# Fitting a helical minibinder to an acidic carrier domain

An acidic surface with exposed hydrophobic side chains poses a double problem: a binder has to cover the greasy parts without stranding the neighbouring carboxylates away from water or a polar partner. Our site, on a carrier domain-containing protein from Ancylobacter, was of this kind. All structures and outcomes here were computed from modelled interfaces, and none was measured.

Target sequence: MLPTHTAVTEWMLQYIASTLELDRSAVALDARFDSYGLDSLEVAVMVGLLEDEFSLEMMEEEKQAVPSIEGIVVALVNGGKVQEG

Starting 93-residue binder: GEEEEEEEEEEEAVRRLLKRLRKLLKKALRFRHRNRKRLSPDAQAKLYSAIVALYLIHRRVKRNADGVSDELAEEAERIYEGAEEVLEEAKAQ

The two are predicted to dock like this:
């Protein structure tokens, strides 16, 4: 029932790639969002759409994670909202 | 039955609305991202507000997908059209 680590990671990778018109290979899982030039509005909207996509409710601590795909996904796993794997 | 067909048509209409909202939302985000250095503060503020409005209405429609009222659908259309207008004005700068 919980979304998998892989599904959430893939969704965020695809979101950033499509939104910024980047090759998937240009999106590194550990790159900080601001390294792509994403600002706080862009990140807030992406996170909100992630919540809606996977029926998640992120806690403030999870939103304050390292601001990268990997950081968000790890925080969600630690919060019991995403399955390891 | 006829009730099942109407329900499926309504679900499809909601999916189309969400797709339209999401497409414009991403288009507005992409445009703002690409043009952030050249856009006037006024244009940036208008785009910010339009993006927030699109995001919030998309969220409301999605969370009420099993029963989108006429009022909610009309509000979504107004927000969509307003955001389109803001985006077109910003492109003309």
């Amino acid at each position: 029932m919980l979304p998998t680590h892989t599904a959430v990671t893939e969704w965020m990778l695809q979101y950033i790639a499509s939104t910024l018109e980047l090759d998937r290979s240009a999106v590194a899982l550990d790159a900080r969002f601001d390294s792509y030039g994403l600002d706080s509005l862009e990140v807030a909207v992406m996170v909100g759409l992630l919540e809606d996509e996977f029926s998640l409710e992120m806690m403030e601590e999870e939103k304050q994670a390292v601001p990268s795909i990997e950081g968000i996904v790890v925080a969600l796993v630690n919060g019991g909202k995403v399955q390891e794997g | 039955g006829e009730e099942e067909e109407e329900e499926e048509e309504e679900e499809e209409a909601v999916r189309r609305l969400l797709k339209r909202l999401r497409k414009l939302l991403k288009k507005a985000l992409r445009f703002r991202h690409r043009n952030r250095k050249r856009l006037s503060p006024d244009a940036q503020a208008k785009l910010y507000s339009a993006i927030v409005a699109l995001y919030l209405i998309h969220r409301r429609v999605k969370r009420n997908a099993d029963g989108v009222s006429d009022e909610l659908a009309e509000e979504a259309e107004r927000i969509y059209e307003g955001a389109e207008e803001v985006l077109e004005e910003a492109k003309a700068q």

The binder presented two helices. Broadly, helix 1 faced the target's Y15, S18 to E21 and the loop around D39, while helix 2 ran from the target's L41 past V45 and L49 to E51 and D52. Each round applied swaps to the incumbent, the best design so far.

## Round 1: L25->F/L29->Q/R34->A/I51->V

The binder's L25, L29 and I51 lay against the target's V45, E42 and L41 respectively, and its R34 paired with E21. With these swaps, the binder was predicted to grip far worse, and we kept the starting design. No reliable pose emerged, so the damage could not be traced to any one swap.

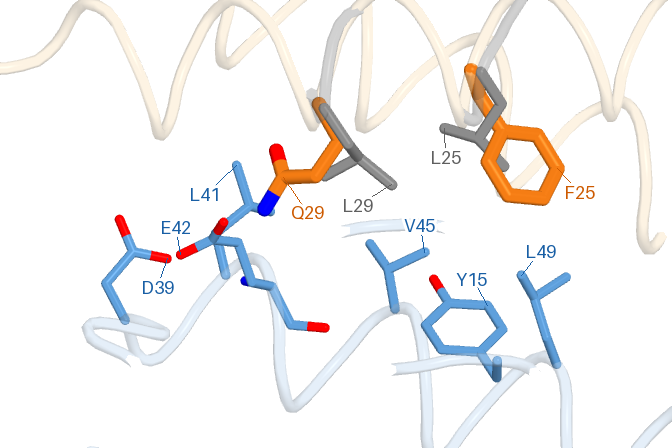
L29->Q and L25->F, laid onto the earlier pose near target E42 and V45, with old side chains gray, new ones orange and target residues blue. These views use one predicted model apiece and draw its polar contacts as dashes; the text goes by what most predictions agree on, which may be fewer bonds.

## Round 2: L25->N

On helix 1, L25 rested against the target's V45. Swapping in asparagine left a much weaker predicted binder, which was dropped. N25 only grazed V45, and the binder's R30 lost its hold on target T19 and E21, despite new contacts elsewhere. A polar amide was probably poor cover for this hydrophobic patch.

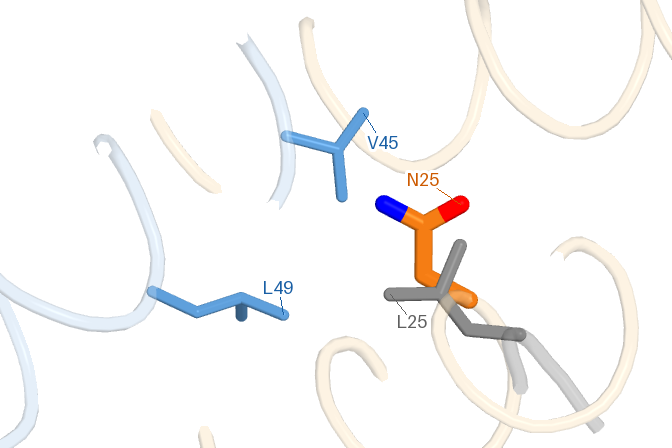
L25->N beside target V45 and L49.

## Round 3: V52->W

On helix 2, V52 hardly reached the target's L41. The mutation boosted predicted affinity and became the incumbent. W52 spread across target L41, A44 and V45, suggesting that the indole covered nonpolar surface too distant for valine. The binder's R30 gained a hydrogen bond to target S18 while losing its bonds to T19 and E21, and its K26 left Y15.

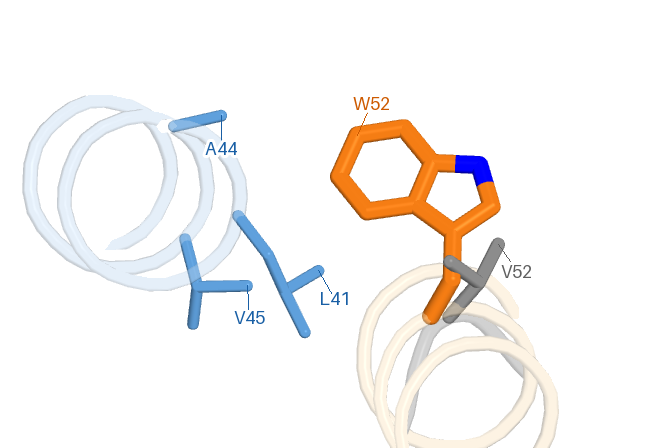
V52->W with target L41, A44 and V45.

## Round 4: R30->N/R32->K/I51->M/Y55->L

The binder's R30 hydrogen-bonded to target S18, R32 paired with D39, I51 touched L41, and Y55 covered V45, G48 and L49. Predicted target engagement fell sharply, and the incumbent stayed. The variant had no trustworthy pose. Shortened polar side chains and the missing ring were both plausible causes, but could not be separated.

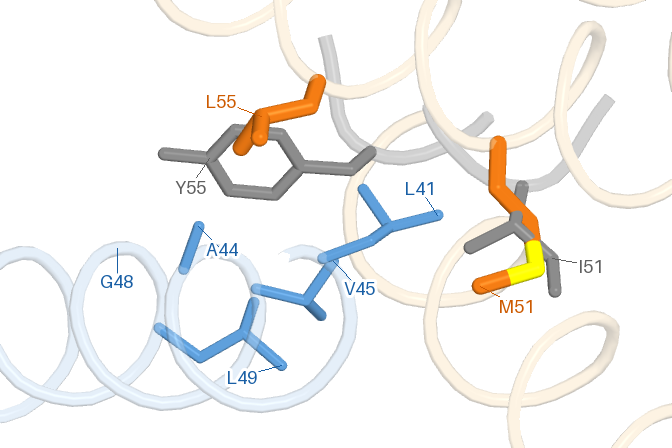
Y55->L and I51->M near target L41, V45, G48 and L49.

## Round 5: K26->I/R59->K

The binder's K26 hydrogen-bonded to target S18, and its R59 bridged E51 and D52. With this pair, the modelled grip was worse, and neither swap was kept. I26 found no lasting partner, K59 merely brushed E51, and the binder's W52 slipped off target A44. Lysine preserved the charge at 59 but perhaps lacked the reach and breadth of a guanidinium; the lost S18 bond may also have mattered.

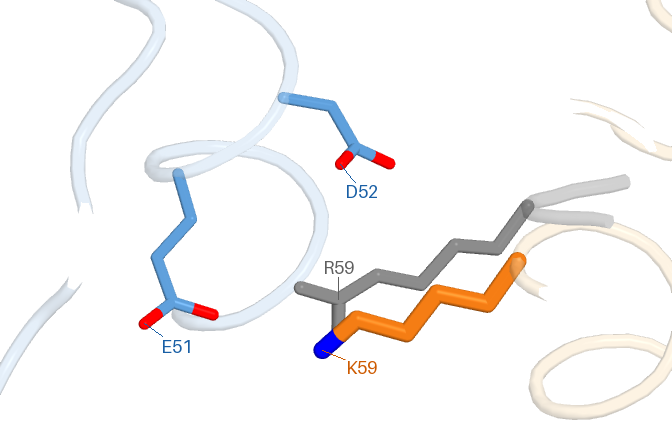
R59->K opposite target E51 and D52.

## Round 6: H33->N/H58->F

The binder's H33 nestled among target L20, G37, L38 and E42, hydrogen-bonding to E42, while H58 skimmed L49. These swaps gave a far weaker predicted binder and were discarded. N33 kept the E42 bond and added one to the G37 backbone, but lost L38; F58 settled against L49. The binder's R36 even gained salt bridges, although R30 lost a bond to target S18. Losing the imidazole's fit may have been costly, but the contacts did not explain so large a drop.

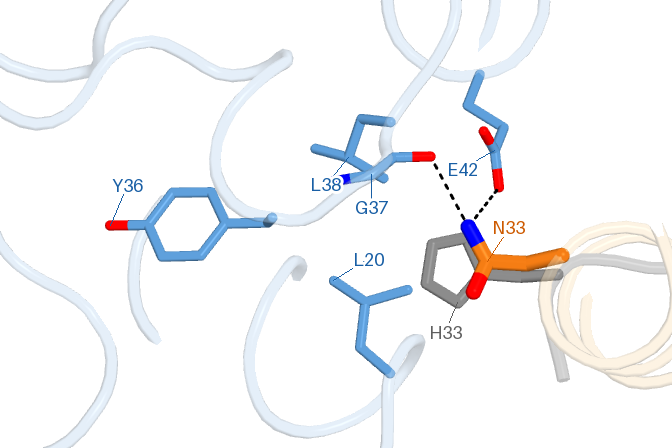
H33->N among target L20, G37, L38 and E42.

## Round 7: R36->K

The binder's R36, on helix 1, sat at the fringe of the target's Y36 and G37. The mutation left predicted affinity about the same, so the incumbent remained. K36 hydrogen-bonded to the target's G37 backbone and formed salt bridges with D39 and E42. Such pairs may only just repay the cost of shedding water.

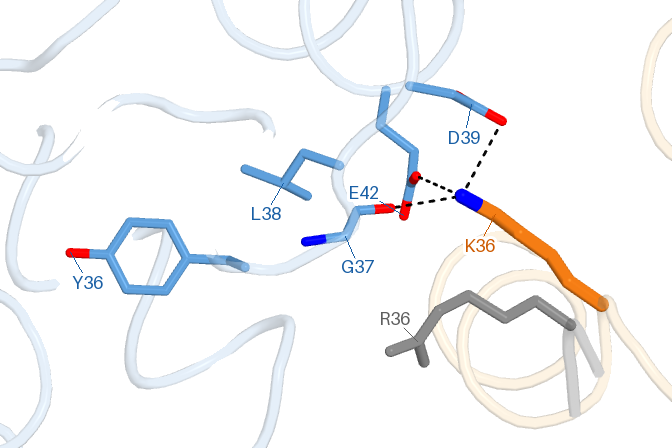
R36->K beside target G37, D39 and E42.

## Round 8: R34->N/Y55->M

The binder's R34 had only a glancing contact with target E21, whereas Y55 spanned V45, G48 and L49. Computed engagement was greatly reduced, and the pair was set aside. N34 had no stable partner, and M55 retained only V45. I suspected the lost ring, since a flat face can lie close over a helix at a glycine such as G48, but that swap was not tested alone.

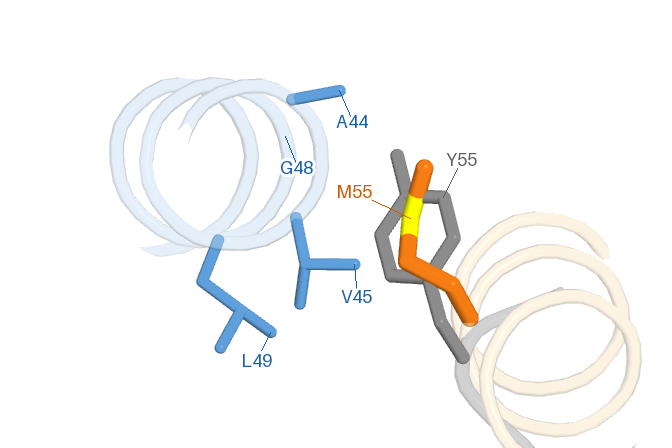
Y55->M over target V45, G48 and L49.

## Round 9: R32->Y/R36->K

The binder's R32 formed a salt bridge with target D39, and R36 still hovered near the same loop. With both swaps, the predicted grip improved, giving a new incumbent. Y32 hydrogen-bonded to D39 and lay against D39, L41 and E42, while K36 repeated its round 7 contacts and the binder's L29 left E42.

Since the lysine alone had been neutral, the tyrosine probably drove the gain, possibly with its help. A phenol suits this boundary, offering a ring to leucine and a hydroxyl to aspartate.

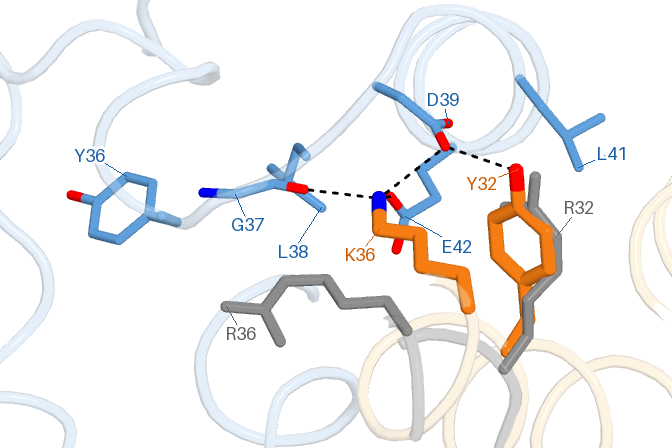
R32->Y and R36->K around target G37, D39, L41 and E42.

## Round 10: A13->R

A13, early in helix 1, had no persistent contact with the target. Swapping in arginine left an about equally good predicted binder, and it was not retained. R13 found no partner either, so positive charge this far from the acidic site apparently offered little.

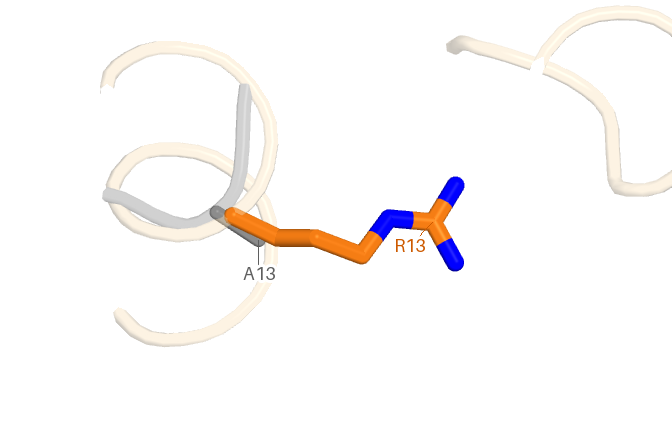
A13->R, with no target residue near enough to draw.

## Round 11: H33->F/Y55->T

The binder's H33 hydrogen-bonded to target E42 and the Y36 backbone, and Y55 still covered V45, G48 and L49. The double mutation severely compromised predicted affinity and was rejected. F33 touched target L20, L22, G37 and L38 but could make neither hydrogen bond, and T55 reached only V45. Either loss could have been responsible. Taken with round 6, this hinted that position 33 needed both a ring and polar atoms.

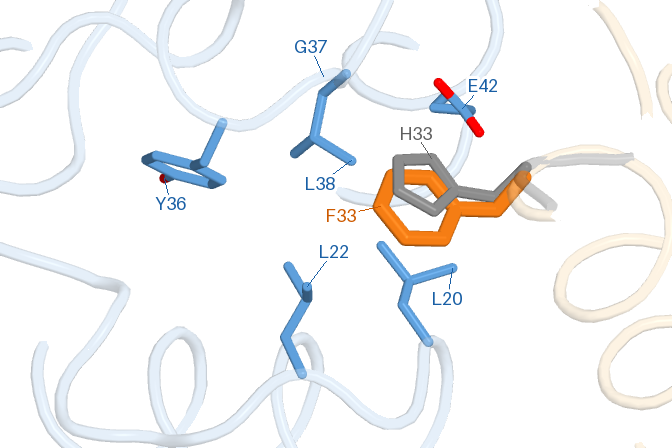
H33->F among target L20, L22, Y36, L38 and E42.

## Round 12: R22->M/K26->M/Y55->F/V68->F

The binder's R22 and loop residue V68 made no regular target contact; K26 bonded to target S18, and Y55 lay over V45, G48 and L49. Predicted engagement improved, and all four swaps entered the incumbent.

M22 reached target L49, and M26 lay against Y15 and T19, plausibly extending the hydrophobic cover with flexible side chains. F55 kept the tyrosine's contacts, so the hydroxyl looked dispensable, and F68 stayed off the interface. No single swap could be credited.

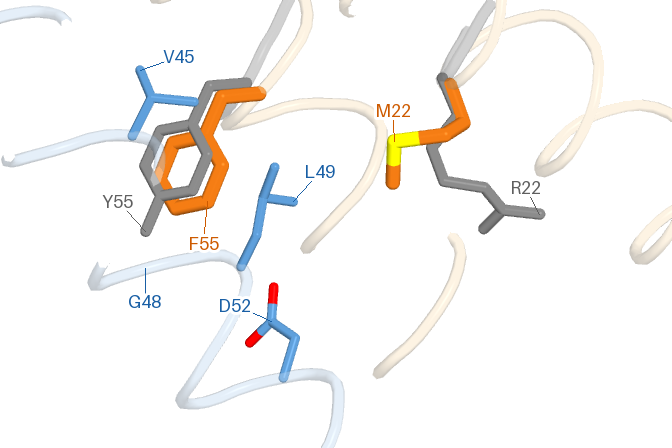
Y55->F and R22->M near target V45, G48 and L49.

## Round 13: Y48->E

On helix 2, Y48 leaned on the target's L41. With glutamate there, the predicted grip was about the same, and we kept the tyrosine. E48 still touched L41, presumably through its methylenes, but brought negative charge close to target D39. Water or nearby basic residues may have softened the repulsion.

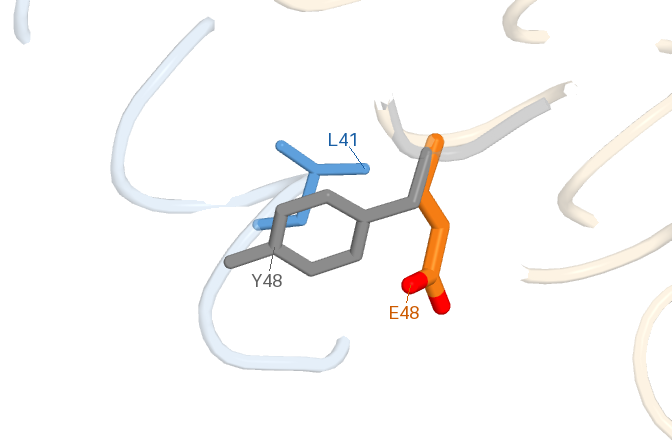
Y48->E next to target L41.

## Round 14: M22->R/Y48->F/I51->T/R63->A

The binder's M22 touched target L49, Y48 and I51 both met L41, and R63 paired with D52. Swapping in this set produced a weaker predicted binder, so the incumbent held. F48 preserved its contact, but R22 only skirted target W11 and L49, and T51 and A63 disengaged. The binder's H33 also lost target L38. Thinner hydrophobic cover and the missing salt bridge could each have contributed.

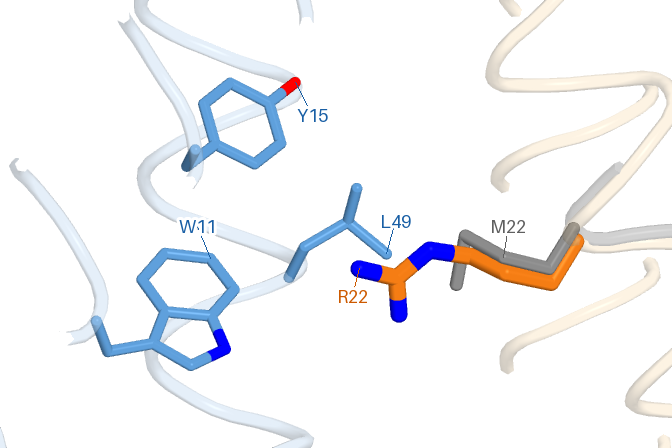
M22->R near target W11, Y15 and L49.

## Round 15: K36->Q/R59->M

The binder's K36 engaged target G37, D39 and E42, while R59 bridged E51 and D52 and bonded to the G48 backbone. These mutations lowered predicted affinity and were not kept. Q36 made only faint contacts, and M59 touched D52 without any polar bond. The binder's K62 took over the D52 salt bridge from R63, and its L25 left target L49. Removing two cations facing acidic clusters was the likely cost.

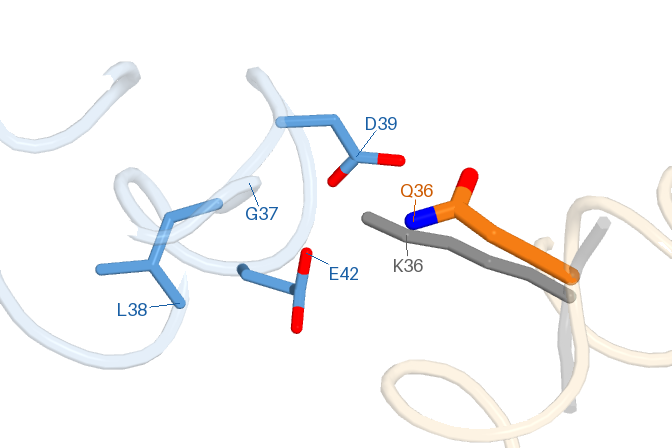
K36->Q beside target G37, D39 and E42.

## Round 16: L25->G

By now the binder's L25 rested against target L49. Modelled engagement was reduced with glycine, and the leucine stayed. G25 made no sustained contact, and the binder's R30 and H33 lost hydrogen bonds to the target's S18 and Y36 backbones. As with asparagine, the loss of hydrophobic bulk seemed to unsettle helix 1 more widely; glycine may also have loosened the helix itself.

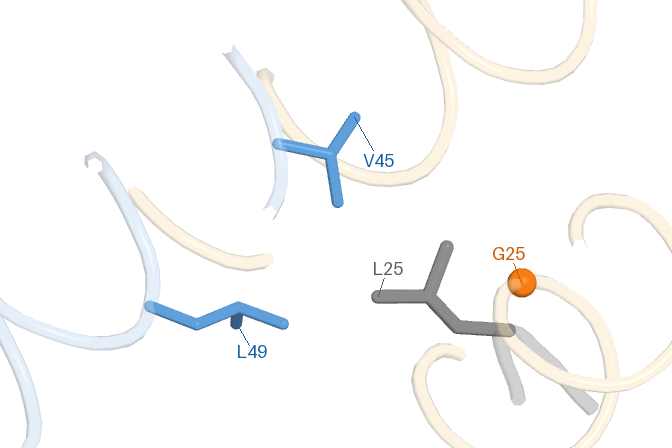
L25->G near target V45 and L49.

## What this target wants

The best design was the incumbent from round 12, carrying R22->M/K26->M/R32->Y/R36->K/V52->W/Y55->F/V68->F. It had a confidently modelled interface and was predicted to bind far better than the start.

Final binder: GEEEEEEEEEEEAVRRLLKRLMKLLMKALRFYHRNKKRLSPDAQAKLYSAIWALFLIHRRVKRNADGFSDELAEEAERIYEGAEEVLEEAKAQ

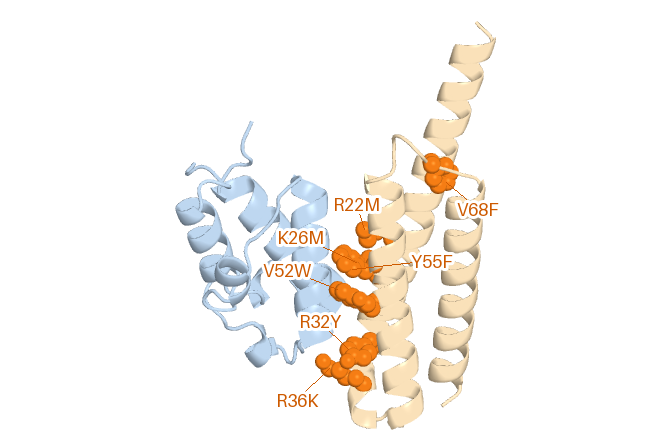
The final complex, with the target pale blue, the binder pale orange and side chains that differ from the start as orange spheres.

The predictions favored broad hydrophobic cover of the target's L41 to L49 stretch. Single swaps supported the binder's W52 and L25 most directly. Combined swaps pointed to an aromatic ring at binder position 55 over target G48, I51 against L41, and methionines at 22 and 26 reaching L49 and Y15.

Around the target's D39 and E42, they favored rings that can hydrogen-bond, the binder's Y32 and H33, with K36 alongside. Binder R30 held target S18 and R34 paired with E21, while R59 and R63 met the acidic patch at E51 and D52, although these arginines were only ever changed in combination. Binder positions 13 and 48 tolerated the charges tried.

The predictions argued against polar or absent side chains at binder position 25 and, less directly, against losing the ring at 55, replacing H33 or R59, or stripping cations that face the target's acids. Extra salt bridges alone did not ensure a predicted gain; each improvement came with more nonpolar surface covered.